The starting design was a 71-residue minibinder that sat against its target, a SnoaL-like domain-containing protein, using mainly a strand-loop-strand segment and its second helix. Structures were predicted and changes in binding were judged by computation, with nothing measured at the bench.

Target sequence: MTRTDLHSDALPSTVRGFLAAGTVHDADTASSFLTADVVVVDQDETFRGRDEVHAFLRDAGSEFEYTTEQTGARRVDDDHWVVTLRLEGTFPGGVAELDYRFTLRAGLIAELVIANHEA

Starting binder sequence: GNYVIYEITVNDKKFELYLYYTSPISITAELDEPEDFIFTDEEIDQIAEQFKGRTRRVVKKYLKKLKKEKQ

Predicted starting complex, target first:
């Protein structure tokens, strides 16, 4: 049996805090967990630095109502984590499953890659 | 992914804009353009203003990229 799934309590507090802030669309709090030179990649779009990432976080998903459930988590190493989220709500299709791939540096998020979770 | 088709009208011409929602946070746009029509910057703004939030920014960015590619 692989070690690909973890309980949410095993995630770094920075990652947990970031995800919690995102669920309530608190871009200011979410941004407090990022390095100054953070990079976020969402599908084929890249946002660089706190200003661009803050705007992305503020607007992402804001036009819909949906729930977010963590369905998986995986530690690649101490600085690389993957969290799988199931989103369900009013957006077209109604259900999405995403991987959030975090790269940490000195306890802060330096890179986040968001992509579809593929089974 | 699911998509929504929007009929947009610019100067009495009609176009279909496809918005693909891979998730509530990930949106891509594609225009079903039958011809060599090129929107002006003012027309792009008019189209984008019909949308809100991230969708507006995605639509505006896509149409500007499309215009640049046709020039």
């Amino acid at each position: 049996m692989t070690r690909t799934d973890l309980h949410s309590d095993a995630l770094p507090s920075t990652v947990r805090g970031f995800l919690a802030a995102g669920t309530v669309h608190d871009a200011d709090t979410a941004s407090s967990f990022l390095t100054a030179d953070v990079v976020v990649v969402d599908q084929d779009e890249t946002f660089r630095g706190r200003d661009e990432v803050h705007a992305f976080l503020r607007d992402a998903g804001s036009e819909f109502e949906y729930t977010t459930e963590q369905t998986g988590a995986r530690r690649v190493d101490d600085d690389h984590w993957v969290v799988t989220l199931r989103l369900e709500g009013t957006f077209p299709g109604g259900v999405a499953e995403l991987d959030y791939r975090f790269t940490l540096r000195a306890g802060l998020i330096a890179e986040l890659v968001i992509a579809n979770h593929e089974a | 992914g699911n998509y929504v088709i929007y009929e947009i009208t610019v100067n009495d011409k009609k176009f279909e804009l496809y918005l693909y929602y891979t998730s509530p946070i990930s949106i891509t746009a594609e225009l079903d353009e039958p011809e060599d029509f090129i929107f002006t910057d003012e027309e792009i703004d008019q189209i984008a203003e019909q949308f809100k939030g991230r969708t507006r920014r995605v639509v505006k960015k896509y149409l500007k990229k499309l215009k640049k590619e046709k020039q």

In the binder's loop, P24 rested among target F64, Y66, L87 and F91 and made a backbone hydrogen bond to G61, while I25 lay against target A60, L98 and I114. Binder Y21, S23 and S26 flanked this loop, and binder N2 and V4 met target G93 and P92, respectively. From the second helix, binder R54, T55, R57 and K61 faced the target's acidic D42, E45, D59 and E63. Each trial was built on the baseline, meaning the best design up to that point.

Trial 1 was S23T, at the end of the binder's second strand, where serine touched target L98. With this change engineered in, the target was predicted to find the binder a looser partner, and the baseline stayed. No reliable bound arrangement emerged. Threonine's extra methyl group may have been awkward so near the loop, but there were no contacts to confirm that.

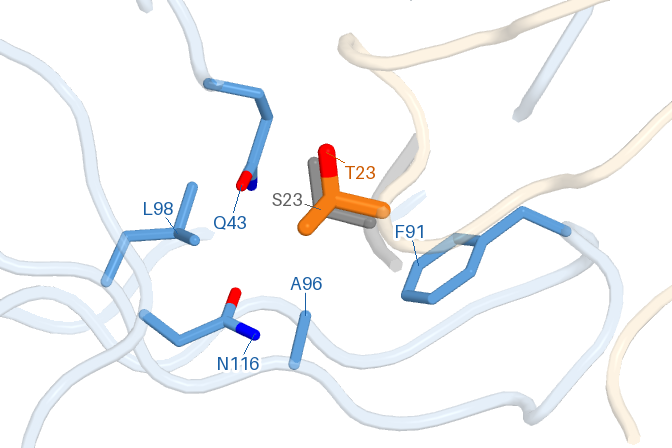
S23T near target F91, A96 and L98, with the old side chain gray, the new one orange and target residues blue. These views use one predicted model apiece and draw its polar contacts as dashes; some don't hold up in repeat predictions, and the text doesn't count them.

Trial 2 was I25Q, replacing the loop isoleucine that lay against target A60, L98 and I114. Predicted affinity increased greatly, and the variant became the baseline. Glutamine touched target F56 and A60 and hydrogen-bonded to Y100. Binder T22 gained contact with target Q43, although P24 lost its bond to target G61, and S26 and R54 lost theirs to target D42. The largely hydrophobic pocket apparently rewarded a flexible side chain whose polar tip could reach the tyrosine hydroxyl.

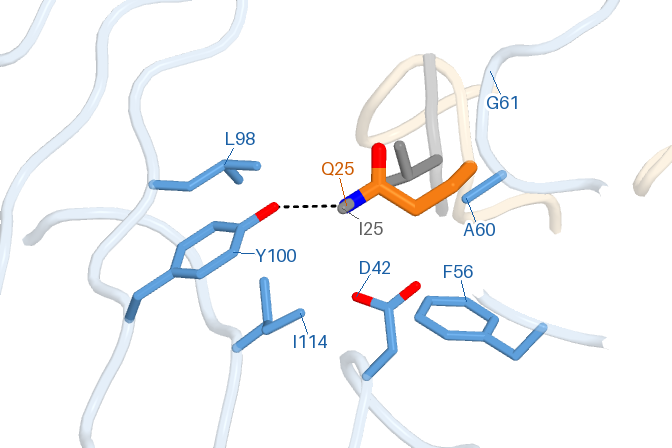
I25Q with target D42, F56, A60, L98, Y100 and I114.

Trial 3 was T22E/S23T/S26G/K52G. Binder T22 and S26 had touched target Q43, S23 had touched L98, and K52 had only grazed E63. With these in place, predicted binding was weaker than for the baseline, and they were dropped. E22 hydrogen-bonded to target N116 and T23 met A96 and L98, so threonine could be accommodated here. The glycines made little contact and may have loosened the backbone, but no single change could be blamed.

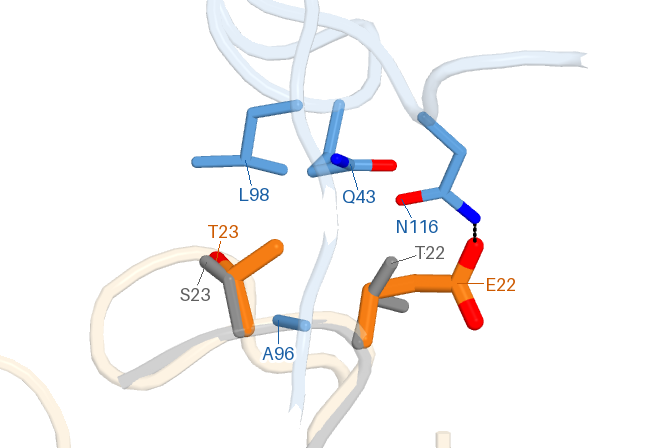
T22E and S23T with target Q43, A96, L98 and N116.

Trial 4 was N2Y/S26G/R54P/K61Y. Binder N2 had touched target P92 and G93, and S26 had touched Q43. Binder R54 and K61 both formed salt bridges with target E45, and R54 also lay along F47, F56 and D59. The variant's predicted affinity decreased sharply, and it was discarded. The complex could not be placed with confidence. Losing both partners for E45 and putting proline in a helix were plausible causes, though neither was isolated.

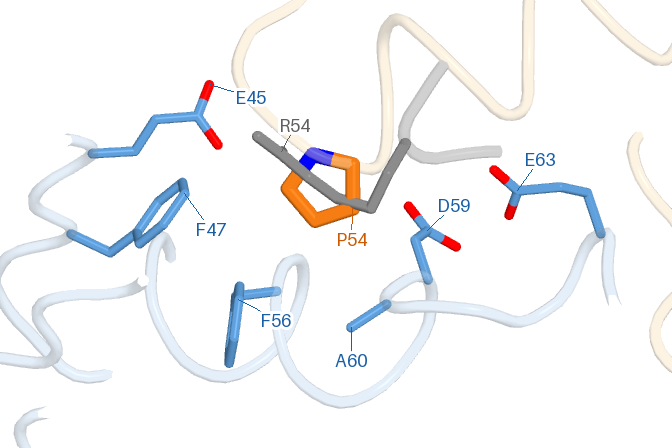
R54P with target E45, F47, F56 and D59.

Trial 5 was S23G/Q25E/V58I/K61R. Binder S23 had touched target L98, Q25 had bonded to Y100, and K61 had paired with E45, while V58 had no consistent contact. Together, the changes greatly decreased predicted affinity and were not kept. Again there was no trustworthy complex to inspect. A negative charge in a largely hydrophobic pocket near target D42 could be costly, but the other changes may have contributed.

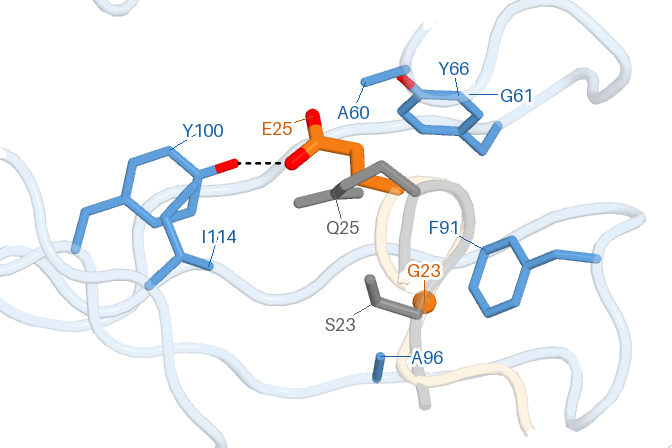
Q25E and S23G with target A60, Y66, F91, A96 and Y100.

Trial 6 was T22N/E33K/K52R/K64L. Binder T22 had touched target Q43 and K52 had brushed E63, while binder E33 and K64 had no lasting contacts. Once these were introduced, the design became a tighter binder in the prediction, and all four were carried forward. N22 kept target Q43 and hydrogen-bonded to N116, R52 bonded to the backbone of target E63, and Q25 gained a bond to target D42. K33 and L64 still made no steady contact. The added hydrogen bonds offered a likely explanation, though the credit belonged to the set.

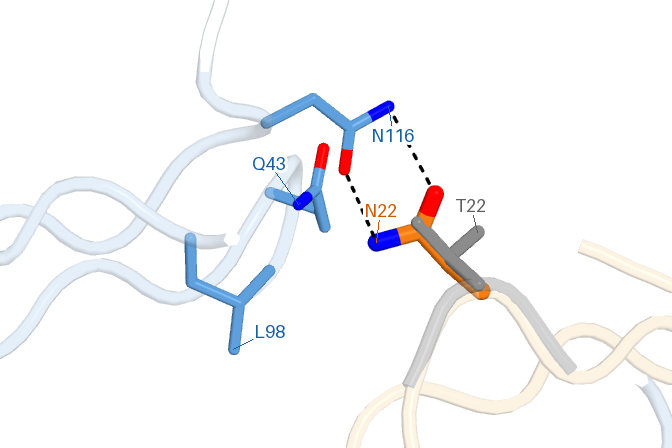
T22N with target Q43, L98 and N116.

Trial 7 was T55Y, in the binder's second helix, where threonine held target E63 through hydrogen bonds that included a backbone bond. The target was predicted to find this variant a much looser partner, so T55 stayed. Tyrosine still bonded to target E63, but the backbone bond disappeared, as did the bonds from binder N22 to target N116 and from Q25 to target D42. The bulky ring probably shifted the binder, and a new salt bridge from R54 to target E63 did not compensate.

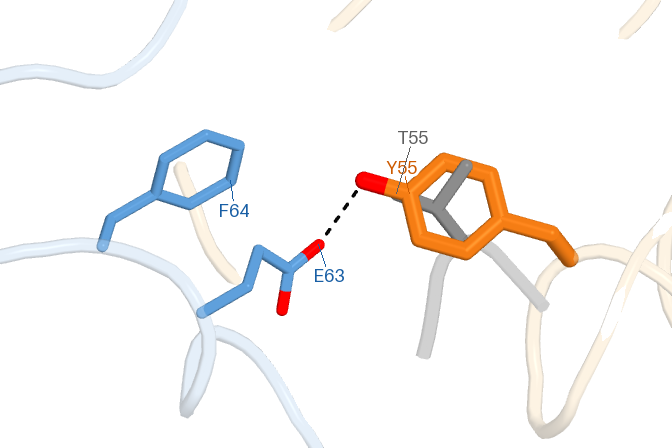
T55Y with target E63 and F64.

Trial 8 was Y21L, replacing the second-strand tyrosine that rested against target F64 and P92. Predicted affinity fell far below the baseline's, and the change was rejected. No dependable binding mode was found. Leucine is hydrophobic but lacks a flat ring, which suggested that shape mattered against the target's phenylalanine and proline.

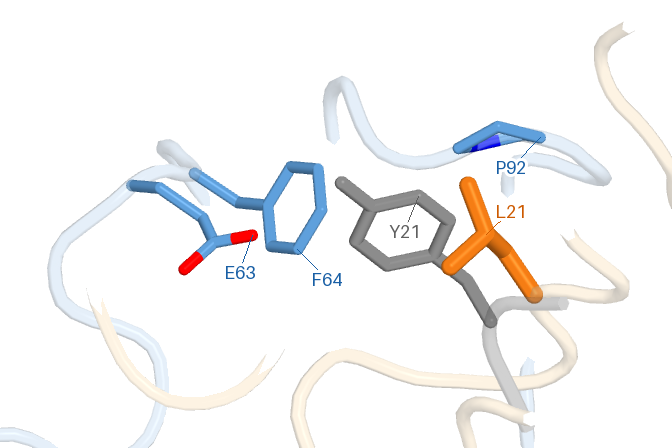
Y21L with target E63, F64 and P92.

Trial 9 was S26Y, at the start of the binder's third strand, where serine only skimmed target D42 and Q43. With tyrosine in place, modelled binding was weaker, and serine was retained. The ring lay against both residues and hydrogen-bonded to target D44, but binder Q25 lost its bond to D42. The extra bulk seemed to gain contact at its neighbour's expense.

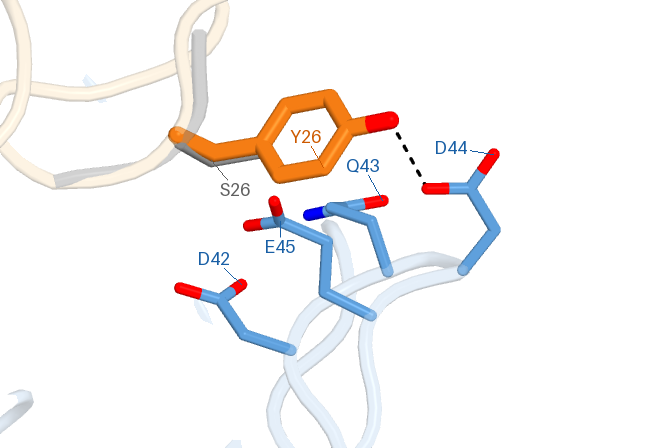
S26Y with target D42, Q43, D44 and E45.

Trial 10 was Q25Y. The binder's glutamine had bonded to target D42 and Y100 and touched F56 and A60. The variant's predicted affinity decreased, leaving the baseline unchanged. Tyrosine filled more of the pocket, adding target L87, L98 and I114 and keeping a bond to Y100. However, the D42 bond was gone, and binder N22 lost its contact with target Q43. Filling the space appeared less useful than an amide able to link both polar partners.

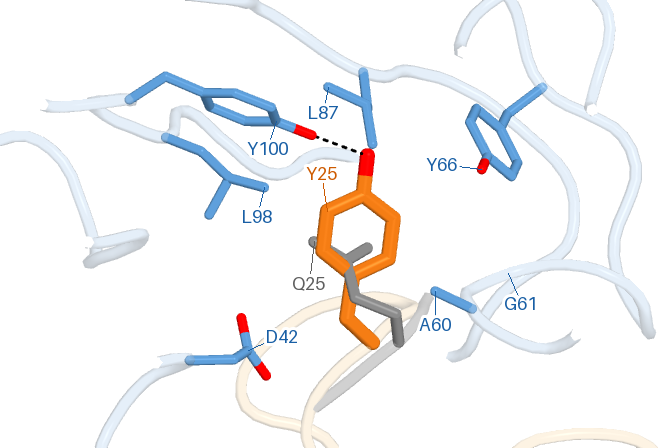
Q25Y with target D42, A60, L87, L98 and Y100.

Trial 11 was R57H, in the binder's second helix. Arginine formed a salt bridge with target D59 but also sat close to the positive target R58. The change increased predicted affinity, and it entered the baseline. Histidine touched and hydrogen-bonded to D59 without the close approach of like charges. A shorter, mostly neutral side chain probably kept the useful partner while easing repulsion.

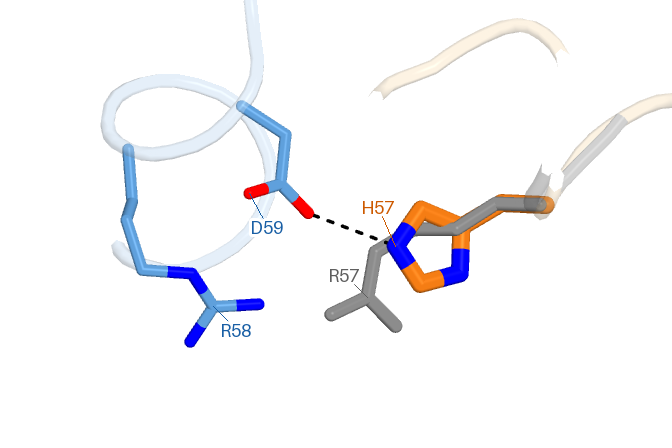
R57H with target R58 and D59.

Trial 12 was Y21H, again at the binder tyrosine lying against target F64 and P92. Once histidine was introduced, the design was expected to be a weaker binder, and it was set aside. The new ring kept both contacts, but binder P24 lost touch with target F64. A smaller, more polar ring seemed to support this patch only partly.

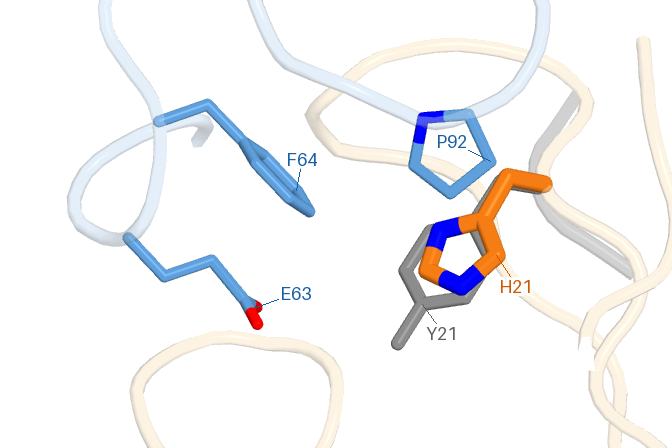
Y21H with target E63, F64 and P92.

Trial 13 was N22D, where the binder's asparagine touched target Q43 and bonded to N116. The target was predicted to find this variant a looser partner, so N22 remained. Aspartate made only glancing contact with target Q43, A96 and N116, and binder Q25 lost its bond to target D42. Since the shapes are so similar, the added charge or the missing hydrogen-bond donor was the likely cause.

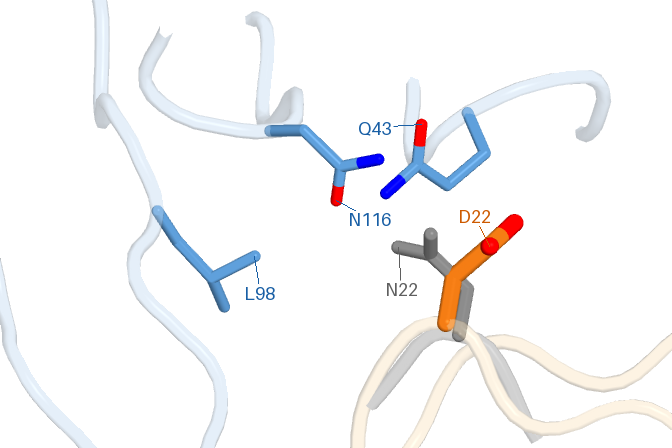
N22D with target Q43, L98 and N116.

Trial 14 was I5K/N22S/H57R/Y62F. Binder N22 had bonded to target N116 and H57 to D59, while I5 and Y62 had no regular target contact. Predicted affinity dropped steeply relative to the baseline, and none was kept. S22 bonded to target Q43 instead of N116, and Q25 lost target D42. R57 restored both the salt bridge with target D59 and the closeness to R58. That reversal probably contributed, given trial 11. K5 and F62 made no steady contact, though effects on the binder's fold remained possible.

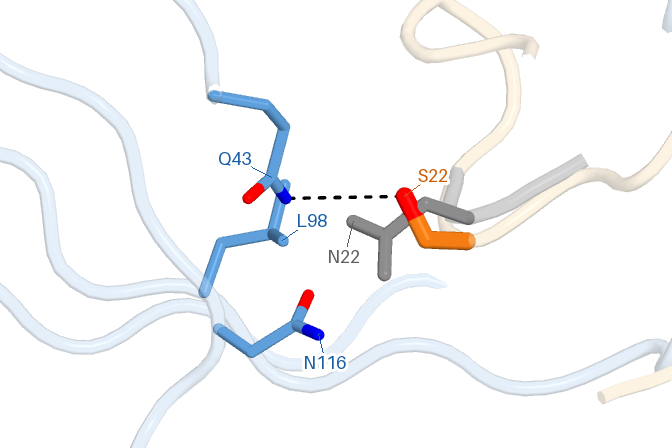
N22S with target Q43, L98 and N116.

Trial 15 was Q25V, replacing the binder amide that linked target D42 and Y100. With valine in place, predicted binding was much weaker, and Q25 stayed. Valine touched only target A60. Binder S26 picked up a bond to target D42 and K61 a salt bridge with E45, without rescuing the design. Like the original isoleucine, valine had no polar tip, and it was probably also too short for the pocket.

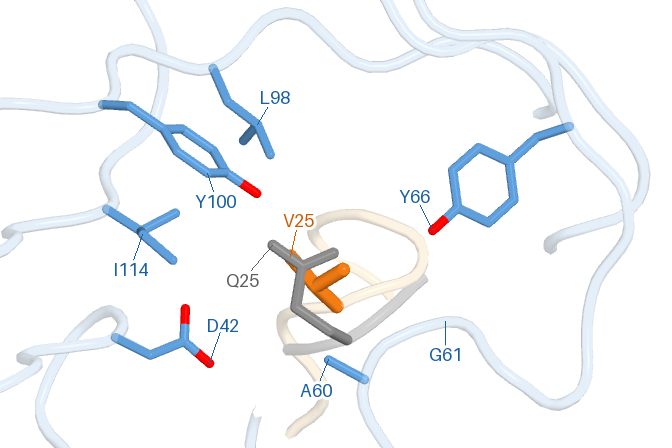
Q25V with target D42, A60, L98, Y100 and I114.

Trial 16 was N2E, in the binder's first strand, where asparagine touched target P92. The variant's predicted affinity was about the same as the baseline's, and the change was not adopted. Glutamate touched target P92 and G93 without forming a polar bond, consistent with a tolerant position at the rim.

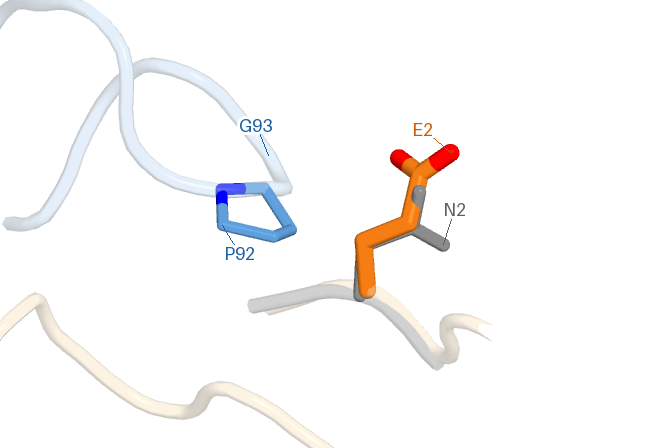
N2E with target P92 and G93.

Trial 17 was R54M. The binder's arginine paired with target E45 and lay along F47, F56 and D59. The change decreased predicted affinity, and arginine was kept. Methionine retained target F56 and D59 but lost F47 and the salt bridge, although binder K61 now paired with E45. The site appeared to need arginine's reach and charge as well as its nonpolar stem.

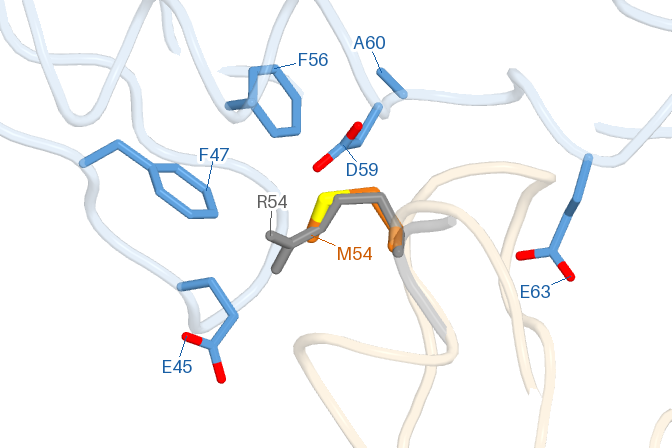
R54M with target E45, F47, F56 and D59.

Trial 18 was N2R/N22L/R52M/R54E. Binder N2 had touched target P92, while N22, R52 and R54 had made polar links to target N116, E63 and E45, respectively. Once these were introduced, the design became a far weaker binder by prediction and was discarded. R2 touched target P92 and G93, L22 kept Q43 and a backbone bond to N116, and M52 scarcely reached E63. E54 lost arginine's contacts and made only a backbone bond to target E63, while Q25 lost target D42 and F56. Reversing a charge beside an acidic surface was a likely contributor, but was not tested alone.

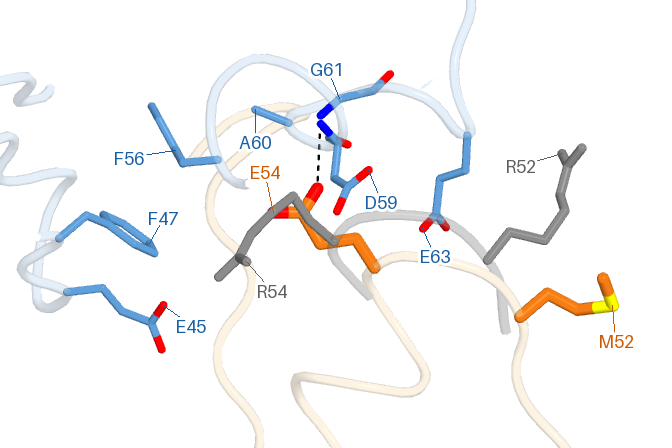
R54E and R52M with target E45, F47, F56, D59 and E63.

Trial 19 was Y21R, exchanging the binder's ring against target F64 and P92 for a charged chain. The target was predicted to find this a much looser partner, and tyrosine stayed. No convincing complex formed in the model. Together with leucine and histidine, the result suggested that this patch preferred a large aromatic face.

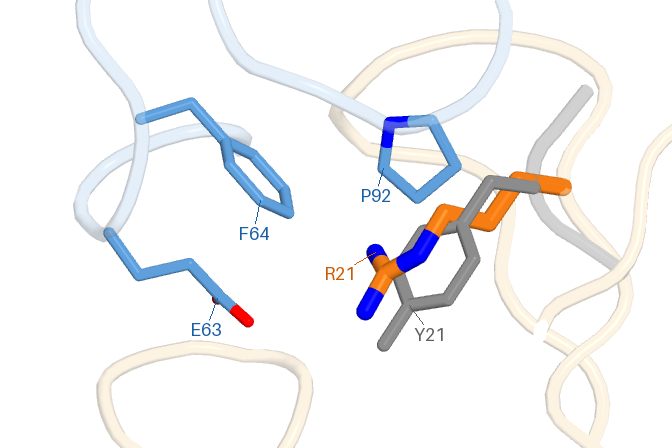
Y21R with target E63, F64 and P92.

The best design overall came from trial 11 and carried T22N/I25Q/E33K/K52R/R57H/K64L. Its interface was modelled with confidence, and its predicted binding was far stronger than the starting design's.

Final binder sequence: GNYVIYEITVNDKKFELYLYYNSPQSITAELDKPEDFIFTDEEIDQIAEQFRGRTRHVVKKYLLKLKKEKQ

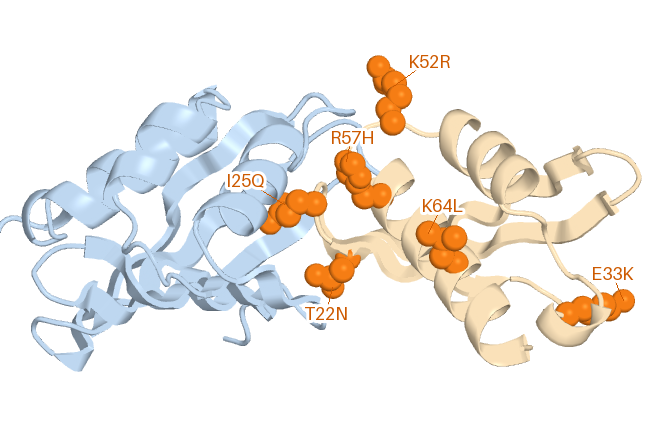
The whole final complex, with the target pale blue, the binder pale orange and side chains that differ from the start as orange spheres.

For this target, the predictions favored a hydrophobic patch combined with precisely placed polar groups. At binder position 25, glutamine linked target D42 and Y100 and outperformed isoleucine, valine and tyrosine. Binder position 21 needed a large aromatic ring against target F64 and P92. Beside it, P24 sat among target F64, Y66, L87 and F91 in the best design, though it was never varied. Serine was preferred at binder positions 23 and 26, and a neutral amide at 22, facing target Q43 and N116.

Around the binder's second helix, the predictions favored arginine at 54 for target E45 and F47, a compact threonine at 55 for target E63, and histidine at 57, where target D59 adjoins R58. Binder R52 also reached target E63, but its benefit was never isolated. They disfavored bulky rings at binder positions 25, 26 and 55, aspartate at 22, loss of the positive charge at 54, and arginine at 57. Extra contacts did not reliably help, and several of the designs predicted to be weaker had lost the bond between binder Q25 and target D42.